# Recognition of Fusarium myroilysin by a helical minibinder

A tyrosine on a strand of Fusarium myroilysin offered a binder both an aromatic ring to lean on and a hydroxyl for hydrogen bonding. The site around it included a short, alanine-rich helix and loops bearing phenylalanines. Every complex described here was modelled, and every outcome was a prediction from those models rather than a measurement.

Target sequence: MKITSFLASVFAAHYASAEMVYLVNSVKGNEISSGMAWYADAGSAANLARPQDYTDVTHGSNVHWEGNPVKGTFGSGVTFTSNIFSDAASKDLNKWVGSGSNGYKEFTCWKAFSNRGKPFLLYRVDGWEVYSIYYCGSKD

Starting binder, 73 residues: VAAGFSSTQRQFQLTQIKIMYLNYKLDEDSDDLSDDELKEAYVDEMAGDDEELREFFRELMAEAFAEVAAELQ

Here is the predicted structure of the unmutated complex.
């Protein structure tokens, strides 16, 4: 039905304020960590903004994001599971590389941009520099 | 929205471009690219020879650059 399809497209535009979960590696001096950074909507991730919630996945190492589910549980009690393709490291930047779920919504995940292999800084906190490796946006 | 991206994907791409542009403006080790040079380099990376996709990214980058520049003031 053509009119219904047009309205569904308009609804998709209205839902453009999707939740985002960034899969991050972070560093403070010699300390390293991997974690998940949650933003209530896509626009709130810009301009070095701190996430509204954050959880460690590893501390003292960086997790291997690719090829196996990775879980993080936020302070809210919500658990995010990422499923990044095993070959994501060999894909071009900003390509679709997997999926995620928080038990309520499904997410599409993409390979984050880098500058000549240097990942982009997402934000800073307490001497930590937090770098985006993959990013996941909610569907709907 | 041109180039086959959904509105949700458009918003995600716009946000990632904003993150990229801010990183280039703040990065002391970055190349001394003009905004036009950076735009064309990004369009080349993302769209290759696909003219429809190139136009899509040029429009997004213009929007993102203006918004970040306004916030940097």
């Amino acid at each position: 039905m053509k009119i219904t399809s047009f309205l569904a497209s308009v609804f998709a535009a209205h839902y453009a304020s999707a939740e985002m979960v960034y899969l991050v590696n972070s560093v403070k001096g010699n300390e390293i960590s991997s974690g998940m950074a949650w933003y209530a909507d896509a626009g709130s991730a810009a301009n070095l903004a701190r996430p509204q919630d954050y959880t460690d996945v590893t501390h003292g190492s960086n997790v291997h994001w690719e090829g196996n589910p990775v879980k993080g549980t936020f302070g809210s009690g919500v658990t995010f599971t990422s499923n990044i393709f095993s070959d994501a490291a060999s894909k071009d930047l900003n390509k679709w590389v997997g999926s995620g779920s928080n038990g309520y919504k499904e997410f599409t995940c993409w390979k984050a941009f880098s500058n000549r292999g240097k990942p982009f800084l997402l934000y800073r906190v307490d001497g930590w520099e937090v770098y985006s490796i993959y990013y996941c946006g909610s569907k709907d | 929205v041109a180039a086959g991206f959904s509105s949700t994907q458009r918003q995600f791409q716009l946000t990632q471009i904003k993150i990229m542009y801010l990183n280039y403006k703040l990065d002391e080790d970055s190349d001394d690219l003009s905004d036009d040079e950076l735009k064309e380099a990004y369009v080349d990376e993302m769209a290759g020879d696909d003219e429809e996709l190139r136009e899509f990214f040029r429009e997004l980058m213009a929007e993102a650059f203006a918004e970040v520049a306004a916030e940097l003031q």

The binder's first helix supplied most of the interface, with Gln16 hydrogen-bonded to that tyrosine, target Tyr22. Its second helix met target Asn94 and Phe113, and its third reached target Asn47. Each mutant was made from the running best, initially this design, and compared with it.

## Gln13 to Leu and Asn23 to Trp

In the first helix, binder Gln13, which grazed target Asn94, became Leu. Binder Asn23, which lay against target Phe120 and Leu121 and hydrogen-bonded to the Leu121 backbone, became Trp. The predicted consequence was weakened binding. No reliable pose emerged, so the new contacts were unknown, although an indole may have been too bulky beside this loop.

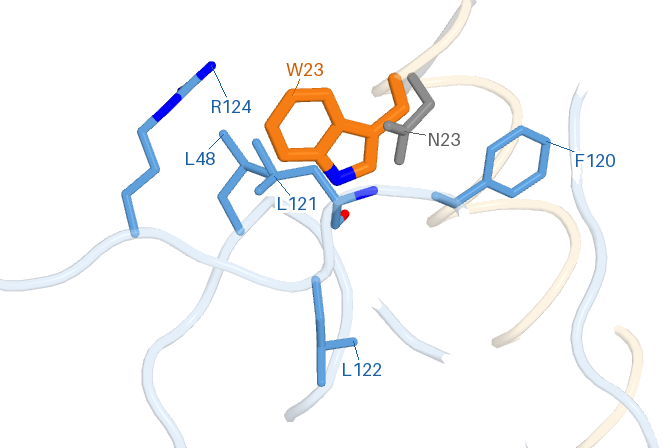
Binder Asn23 (gray) to Trp (orange), laid onto the earlier pose, with target Leu48, Phe120, Leu121, Leu122 and Arg124 (blue). In every panel, a dashed line is a polar contact in that particular model; some don't hold up in repeat predictions, and the text doesn't count them.

## Leu22 to Phe and Asn23 to Ile

Binder Leu22, resting on target Asn47 and Leu48, became Phe, while its loop-bound neighbour Asn23 became Ile. The pair was evaluated for its effect on binding, and the computed call was unfavorable. This mutant could not be placed with confidence either. Isoleucine lacks a side-chain hydrogen-bonding group, a plausible liability, but the two replacements were not separated.

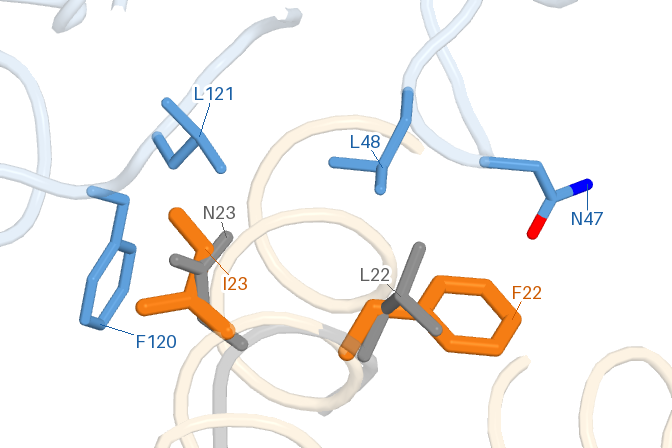
Binder Leu22 to Phe and Asn23 to Ile, laid onto the earlier pose, with target Asn47, Leu48, Phe120 and Leu121.

## Gln13 to Val and Asn23 to Ile

Binder Gln13, near target Asn94, became Val, and Asn23, bonded to target Leu121, became Ile. The predicted verdict on this mutant was destabilizing for binding. Its pose was uncertain, leaving the loss of polar side chains as only a possible explanation.

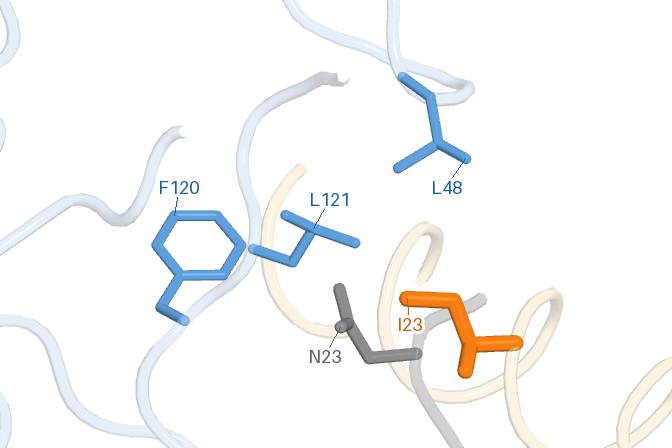
Binder Asn23 to Ile, with target Leu48, Phe120 and Leu121.

## Asn23 to Ile

Binder Asn23, the partner of target Phe120 and Leu121, was changed to Ile alone. The modelled consequence was weaker binding, again without a dependable pose. This replacement was therefore enough to do harm, probably because it removed the amide that paired with the target backbone.

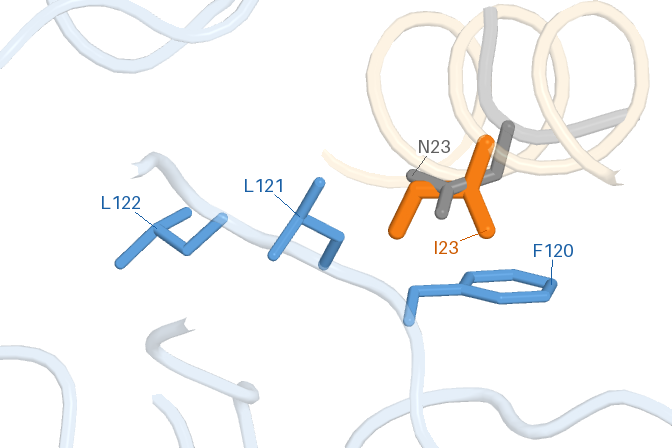
Binder Asn23 to Ile, laid onto the earlier pose, with target Phe120, Leu121 and Leu122.

## Glu71 to Ser

Binder Glu71, which hydrogen-bonded to target Asn47 from the third helix, was shortened to Ser. For predicted binding, the call was neutral. Serine only brushed Asn47, while binder Phe12 gained contact with target Cys136 and binder Met20 with target Phe113. The hydrogen bond seemed dispensable, perhaps because water could replace it. The starting design remained the running best.

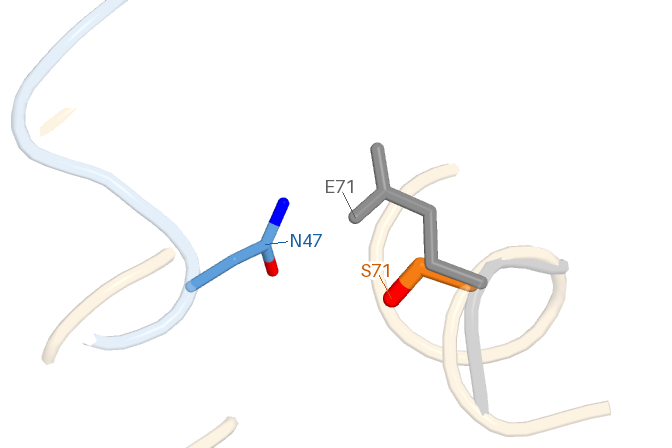
Binder Glu71 to Ser beside target Asn47, with the old binder laid onto the new pose.

## Gln16 to Asn

Binder Gln16 hydrogen-bonded to target Tyr22 and leaned on target Tyr135. Its replacement, Asn, carried the same amide on a chain one methylene shorter. The computed verdict was strongly stabilizing for binding, and this mutant became the running best.

Asn16 kept both interactions and also nestled against target Tyr22 and Phe113. Elsewhere, binder Gln13 gained a hydrogen bond to target Tyr135, binder Ile17 reached Phe113, and binder Phe12 reached target Ser138, although binder Ile19 left target Phe120. The shorter side chain probably let the helix settle more snugly without giving up its polar anchor.

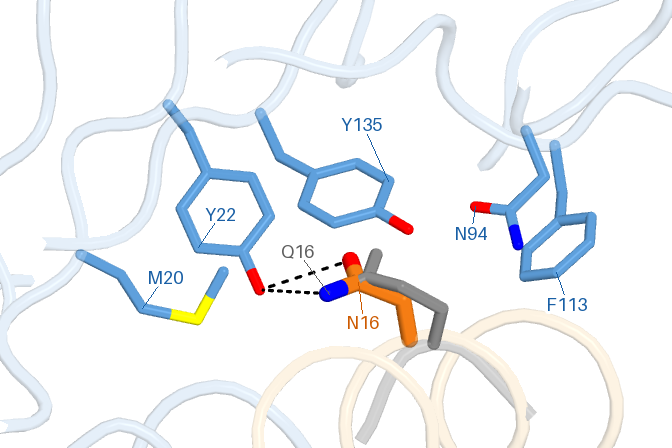
Binder Gln16 to Asn, with target Met20, Tyr22, Asn94, Phe113 and Tyr135.

## Ile19 to Phe

Binder Ile19, a helical turn beyond Asn16 and touching target Tyr22 and Ala45, became Phe. The predicted consequence was greatly weakened binding. The ring added target Ala46, Phe120 and Leu122 to its partners, but the binder shifted. Binder Phe12 lost target Ala42 and Ser138, and binder Gln13 lost a hydrogen bond to target Asn94. The larger residue apparently gained its contacts by displacing the helix.

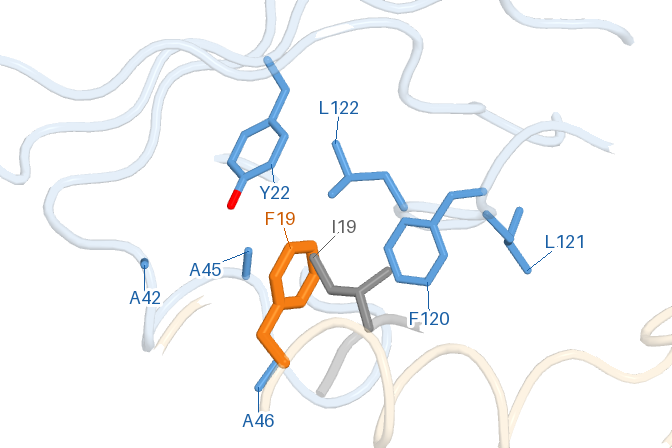
Binder Ile19 to Phe, with target residues including Tyr22, Ala45, Ala46, Phe120 and Leu122.

## Thr15 to Ile and Met46 to Gln

Binder Thr15, which touched target Ala42 and Ala45 and hydrogen-bonded to the Ala42 backbone, became Ile. In the second helix, Met46, which touched target Asn94 and Phe113 and made a backbone hydrogen bond to target Lys95, became Gln. The computed call on binding was unfavorable.

Ile15 lay on target Ala42 and Gly43 without the hydrogen bond. Gln46 bonded to Asn94 and the target Leu93 backbone but left Phe113, and binder Tyr42 lost target Leu93 and Phe120. The new polar contacts may not have repaid the lost nonpolar packing, though neither replacement was tested alone.

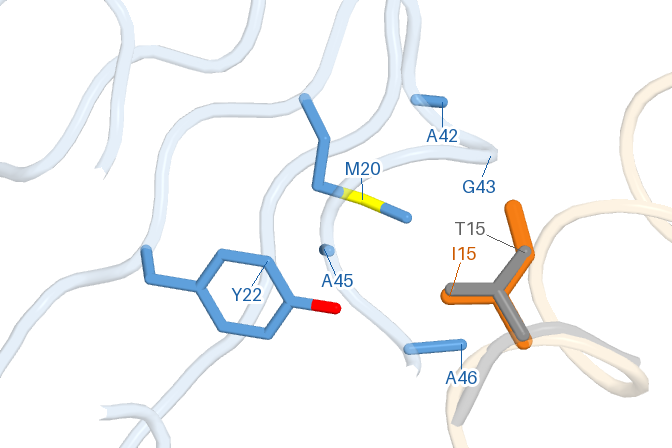
Binder Thr15 to Ile, with target residues including Ala42, Gly43 and Ala45.

## Asn16 to Trp

Binder Asn16, set among target Tyr22, Phe113 and Tyr135, became Trp. The predicted verdict was strongly destabilizing for binding. The indole touched target Tyr22, Ala112, Phe120 and Tyr135 and hydrogen-bonded to Asn94, but the bond to Tyr22 disappeared. Binder Gln13 lost its own bond to Asn94, and binder Ile17 lost Phe113. Together with the glutamine result, this suggested a space best suited to a short amide.

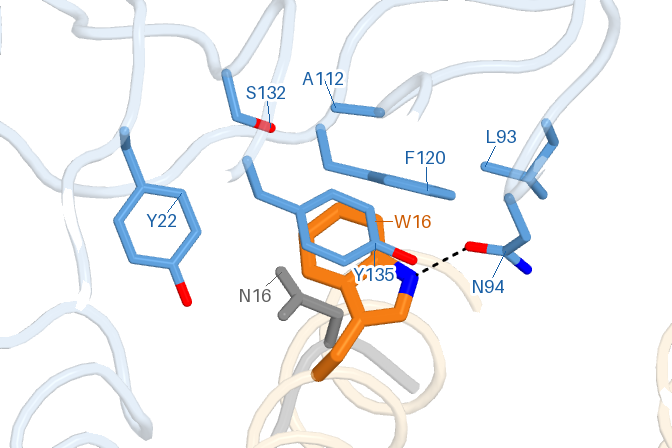
Binder Asn16 to Trp, with target residues including Tyr22, Asn94, Ala112, Phe120 and Tyr135.

## Phe12 to Leu and Ile17 to Gln

Binder Phe12, spread across target Ala18, Met20, Ala42, Trp110, Gly137 and Ser138, became Leu. Binder Ile17, against target Phe113, became Gln. The modelled consequence was much weaker binding. Leu12 retained only target Met20, Trp110 and Gly137, while Gln17 merely skimmed target Asn94. Binder Asn16 and Met20 also parted from Phe113. Poorer coverage of either patch could have accounted for the decline.

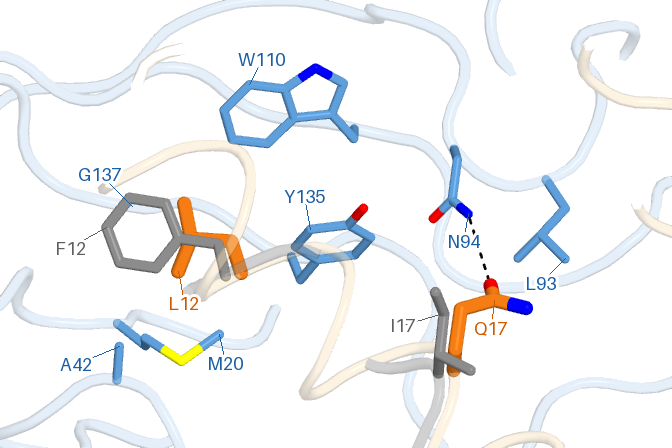
Binder Phe12 to Leu and Ile17 to Gln, with target residues including Met20, Asn94, Trp110 and Gly137.

## Thr15 to Trp

Binder Thr15, bonded to the target Ala42 backbone and touching Ala45, became Trp. When its effect on binding was computed, the call was unfavorable. Tryptophan rested on target Ala42 and Gly43, and binder Thr8 lost target Ala18. The large ring seemingly found too little extra surface to make up for the lost hydrogen bond.

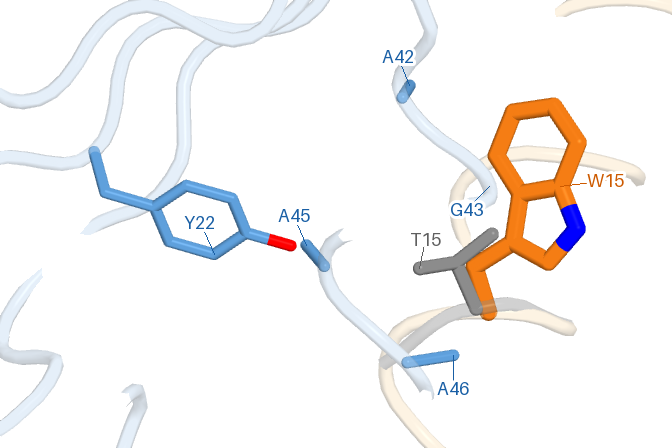
Binder Thr15 to Trp, with target Tyr22, Ala42, Gly43, Ala45 and Ala46.

## Leu22 to Tyr

Binder Leu22, against target Asn47 and Leu48, became Tyr. The predicted verdict was neutral for binding, and the replacement was not kept. The new ring met target Ala46 and Asn47, binder Leu26 took over the contact with Leu48, and binder Met46 lost its backbone bond to target Lys95. Gains and losses appeared to balance.

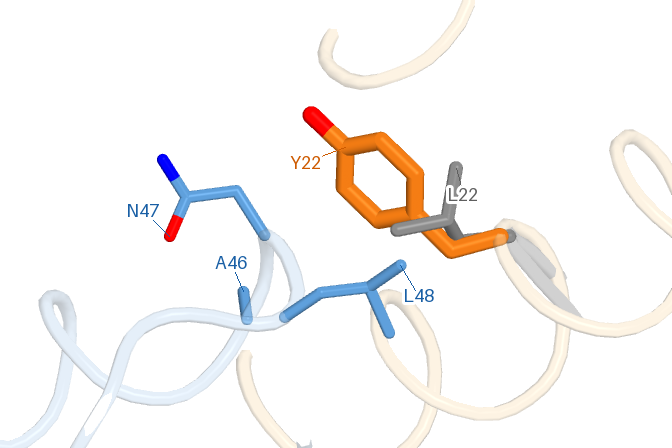
Binder Leu22 to Tyr, with target Ala46, Asn47 and Leu48.

## Asn23 to His

Binder Asn23, lying on target Phe120 and Leu121, became His, another side chain capable of hydrogen bonding. The expected consequence was greatly weakened binding. Histidine kept the bond to the Leu121 backbone but leaned on target Leu48 instead. The binder moved, and its Phe12 exchanged target Ala42 and Ser138 for Tyr135 and Cys136. The position thus seemed to need asparagine's size and shape as well as its hydrogen bond.

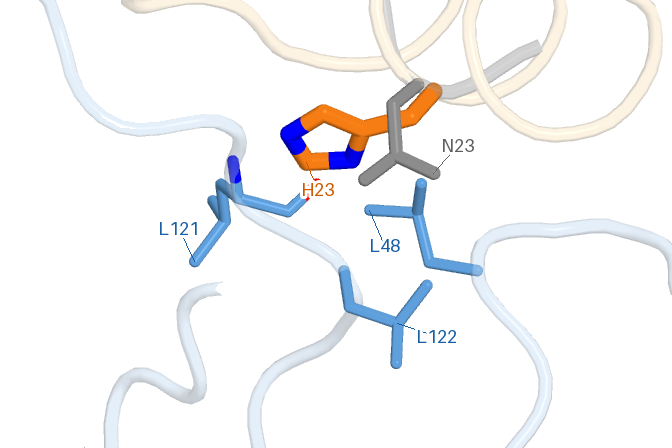
Binder Asn23 to His near target Leu48, Leu121 and Leu122, with the old binder laid onto the new pose.

## Thr15 to Ile and Asp44 to Ala

Binder Thr15, on target Ala42 and Ala45, became Ile, while Asp44, a second-helix residue with no lasting target contact, became Ala. The computed call on binding was favorable, and both replacements joined Asn16 in the running best.

Ile15 again covered target Ala42 and Gly43 without a hydrogen bond, and Ala44 made no persistent contact. Isoleucine may have suited these small residues, or alanine may have steadied its helix or removed an unhelpful charge. The contacts did not settle the matter, and Ile15 had also appeared in a poorer mutant alongside Gln46.

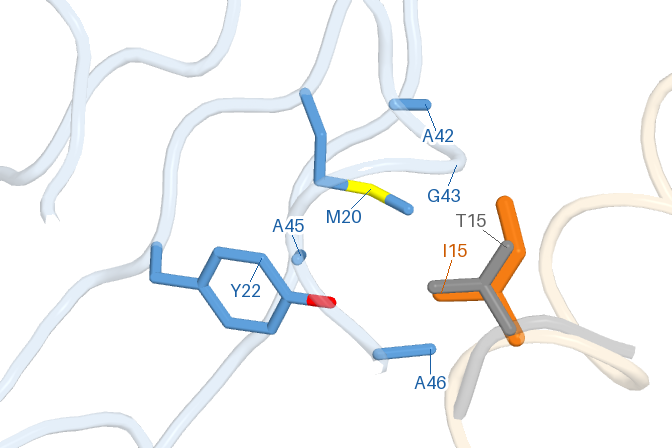
Binder Thr15 to Ile, with target Met20, Tyr22, Ala42, Gly43, Ala45 and Ala46.

## Gln13 to Met and Met20 to Val

Binder Gln13, hydrogen-bonded to target Asn94 and Tyr135, became Met. Binder Met20, touching target Phe113 and Phe120, became Val. The predicted verdict was strongly destabilizing for binding. Met13 touched Asn94 and Phe113 but made neither hydrogen bond. Val20 still reached both rings, yet binder Tyr24 lost Phe120 and binder Ile19 moved from target Tyr22 to Phe120. Lost polar bonds and altered packing were both plausible causes.

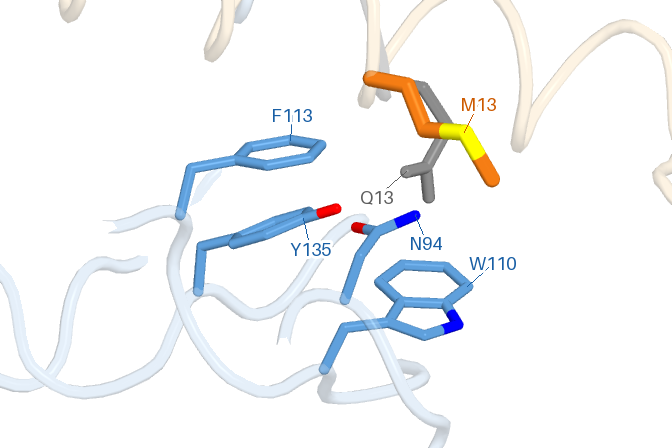
Binder Gln13 to Met, with target Asn94, Trp110, Phe113 and Tyr135.

## Gln9 to Glu and Met20 to Val

Binder Gln9, lying on target Trp110, became Glu, and binder Met20, against target Phe113 and Phe120, again became Val. The modelled consequence was much weaker binding. Both new residues kept their predecessors' partners, and only binder Tyr24 lost Phe120, so the contacts explained little. Valine, shorter than methionine and less suited to helices, was a suspect shared with the preceding mutant, but a new charge beside Trp110 could also have contributed.

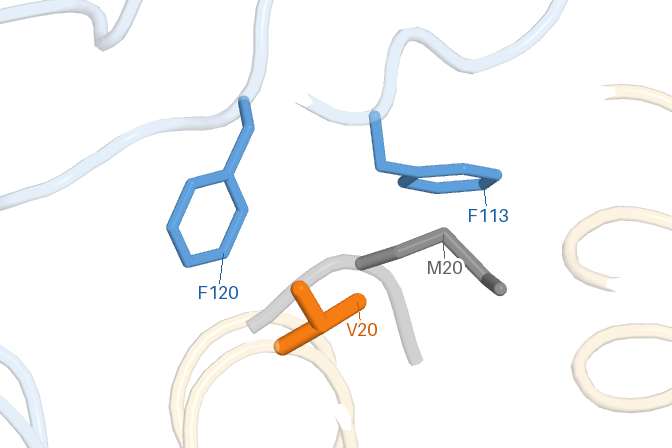
Binder Met20 to Val, with target Phe113 and Phe120.

## The resulting design

The overall best carried Thr15 to Ile, Gln16 to Asn and Asp44 to Ala. Its interface was modelled with confidence, and its predicted binding was far better than that of the starting design.

Final sequence: VAAGFSSTQRQFQLINIKIMYLNYKLDEDSDDLSDDELKEAYVAEMAGDDEELREFFRELMAEAFAEVAAELQ

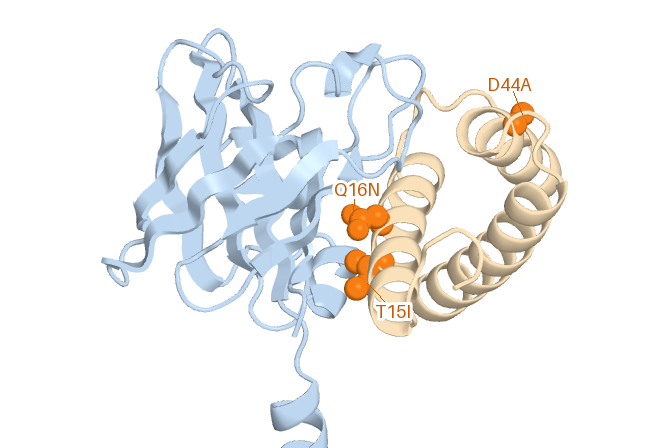
The final complex, with the target pale blue, the binder pale orange, and binder Ile15, Asn16 and Ala44 as orange spheres.

## What the target asked of a binder

The predictions most clearly favored short amides on the binder's first helix: Asn16 bonded to target Tyr22, and Asn23 to the target Leu121 backbone. Between them, Ile19 was preferred to phenylalanine.

Paired replacements gave less certain support to an aromatic binder Phe12 near target Trp110, a polar Gln13 bridging target Asn94 and Tyr135, and nonpolar Ile17, Met20 and Met46 around target Phe113. Binder Ile15 and Ala44 were favored together, while positions 22 and 71 tolerated tyrosine and serine, respectively.

The predictions argued against rings at binder positions 15, 16, 19 and 23, against isoleucine at 23 and, more tentatively, against valine at 20. They favored side chains that fitted while leaving neighbouring contacts largely intact over those that simply reached more of the target.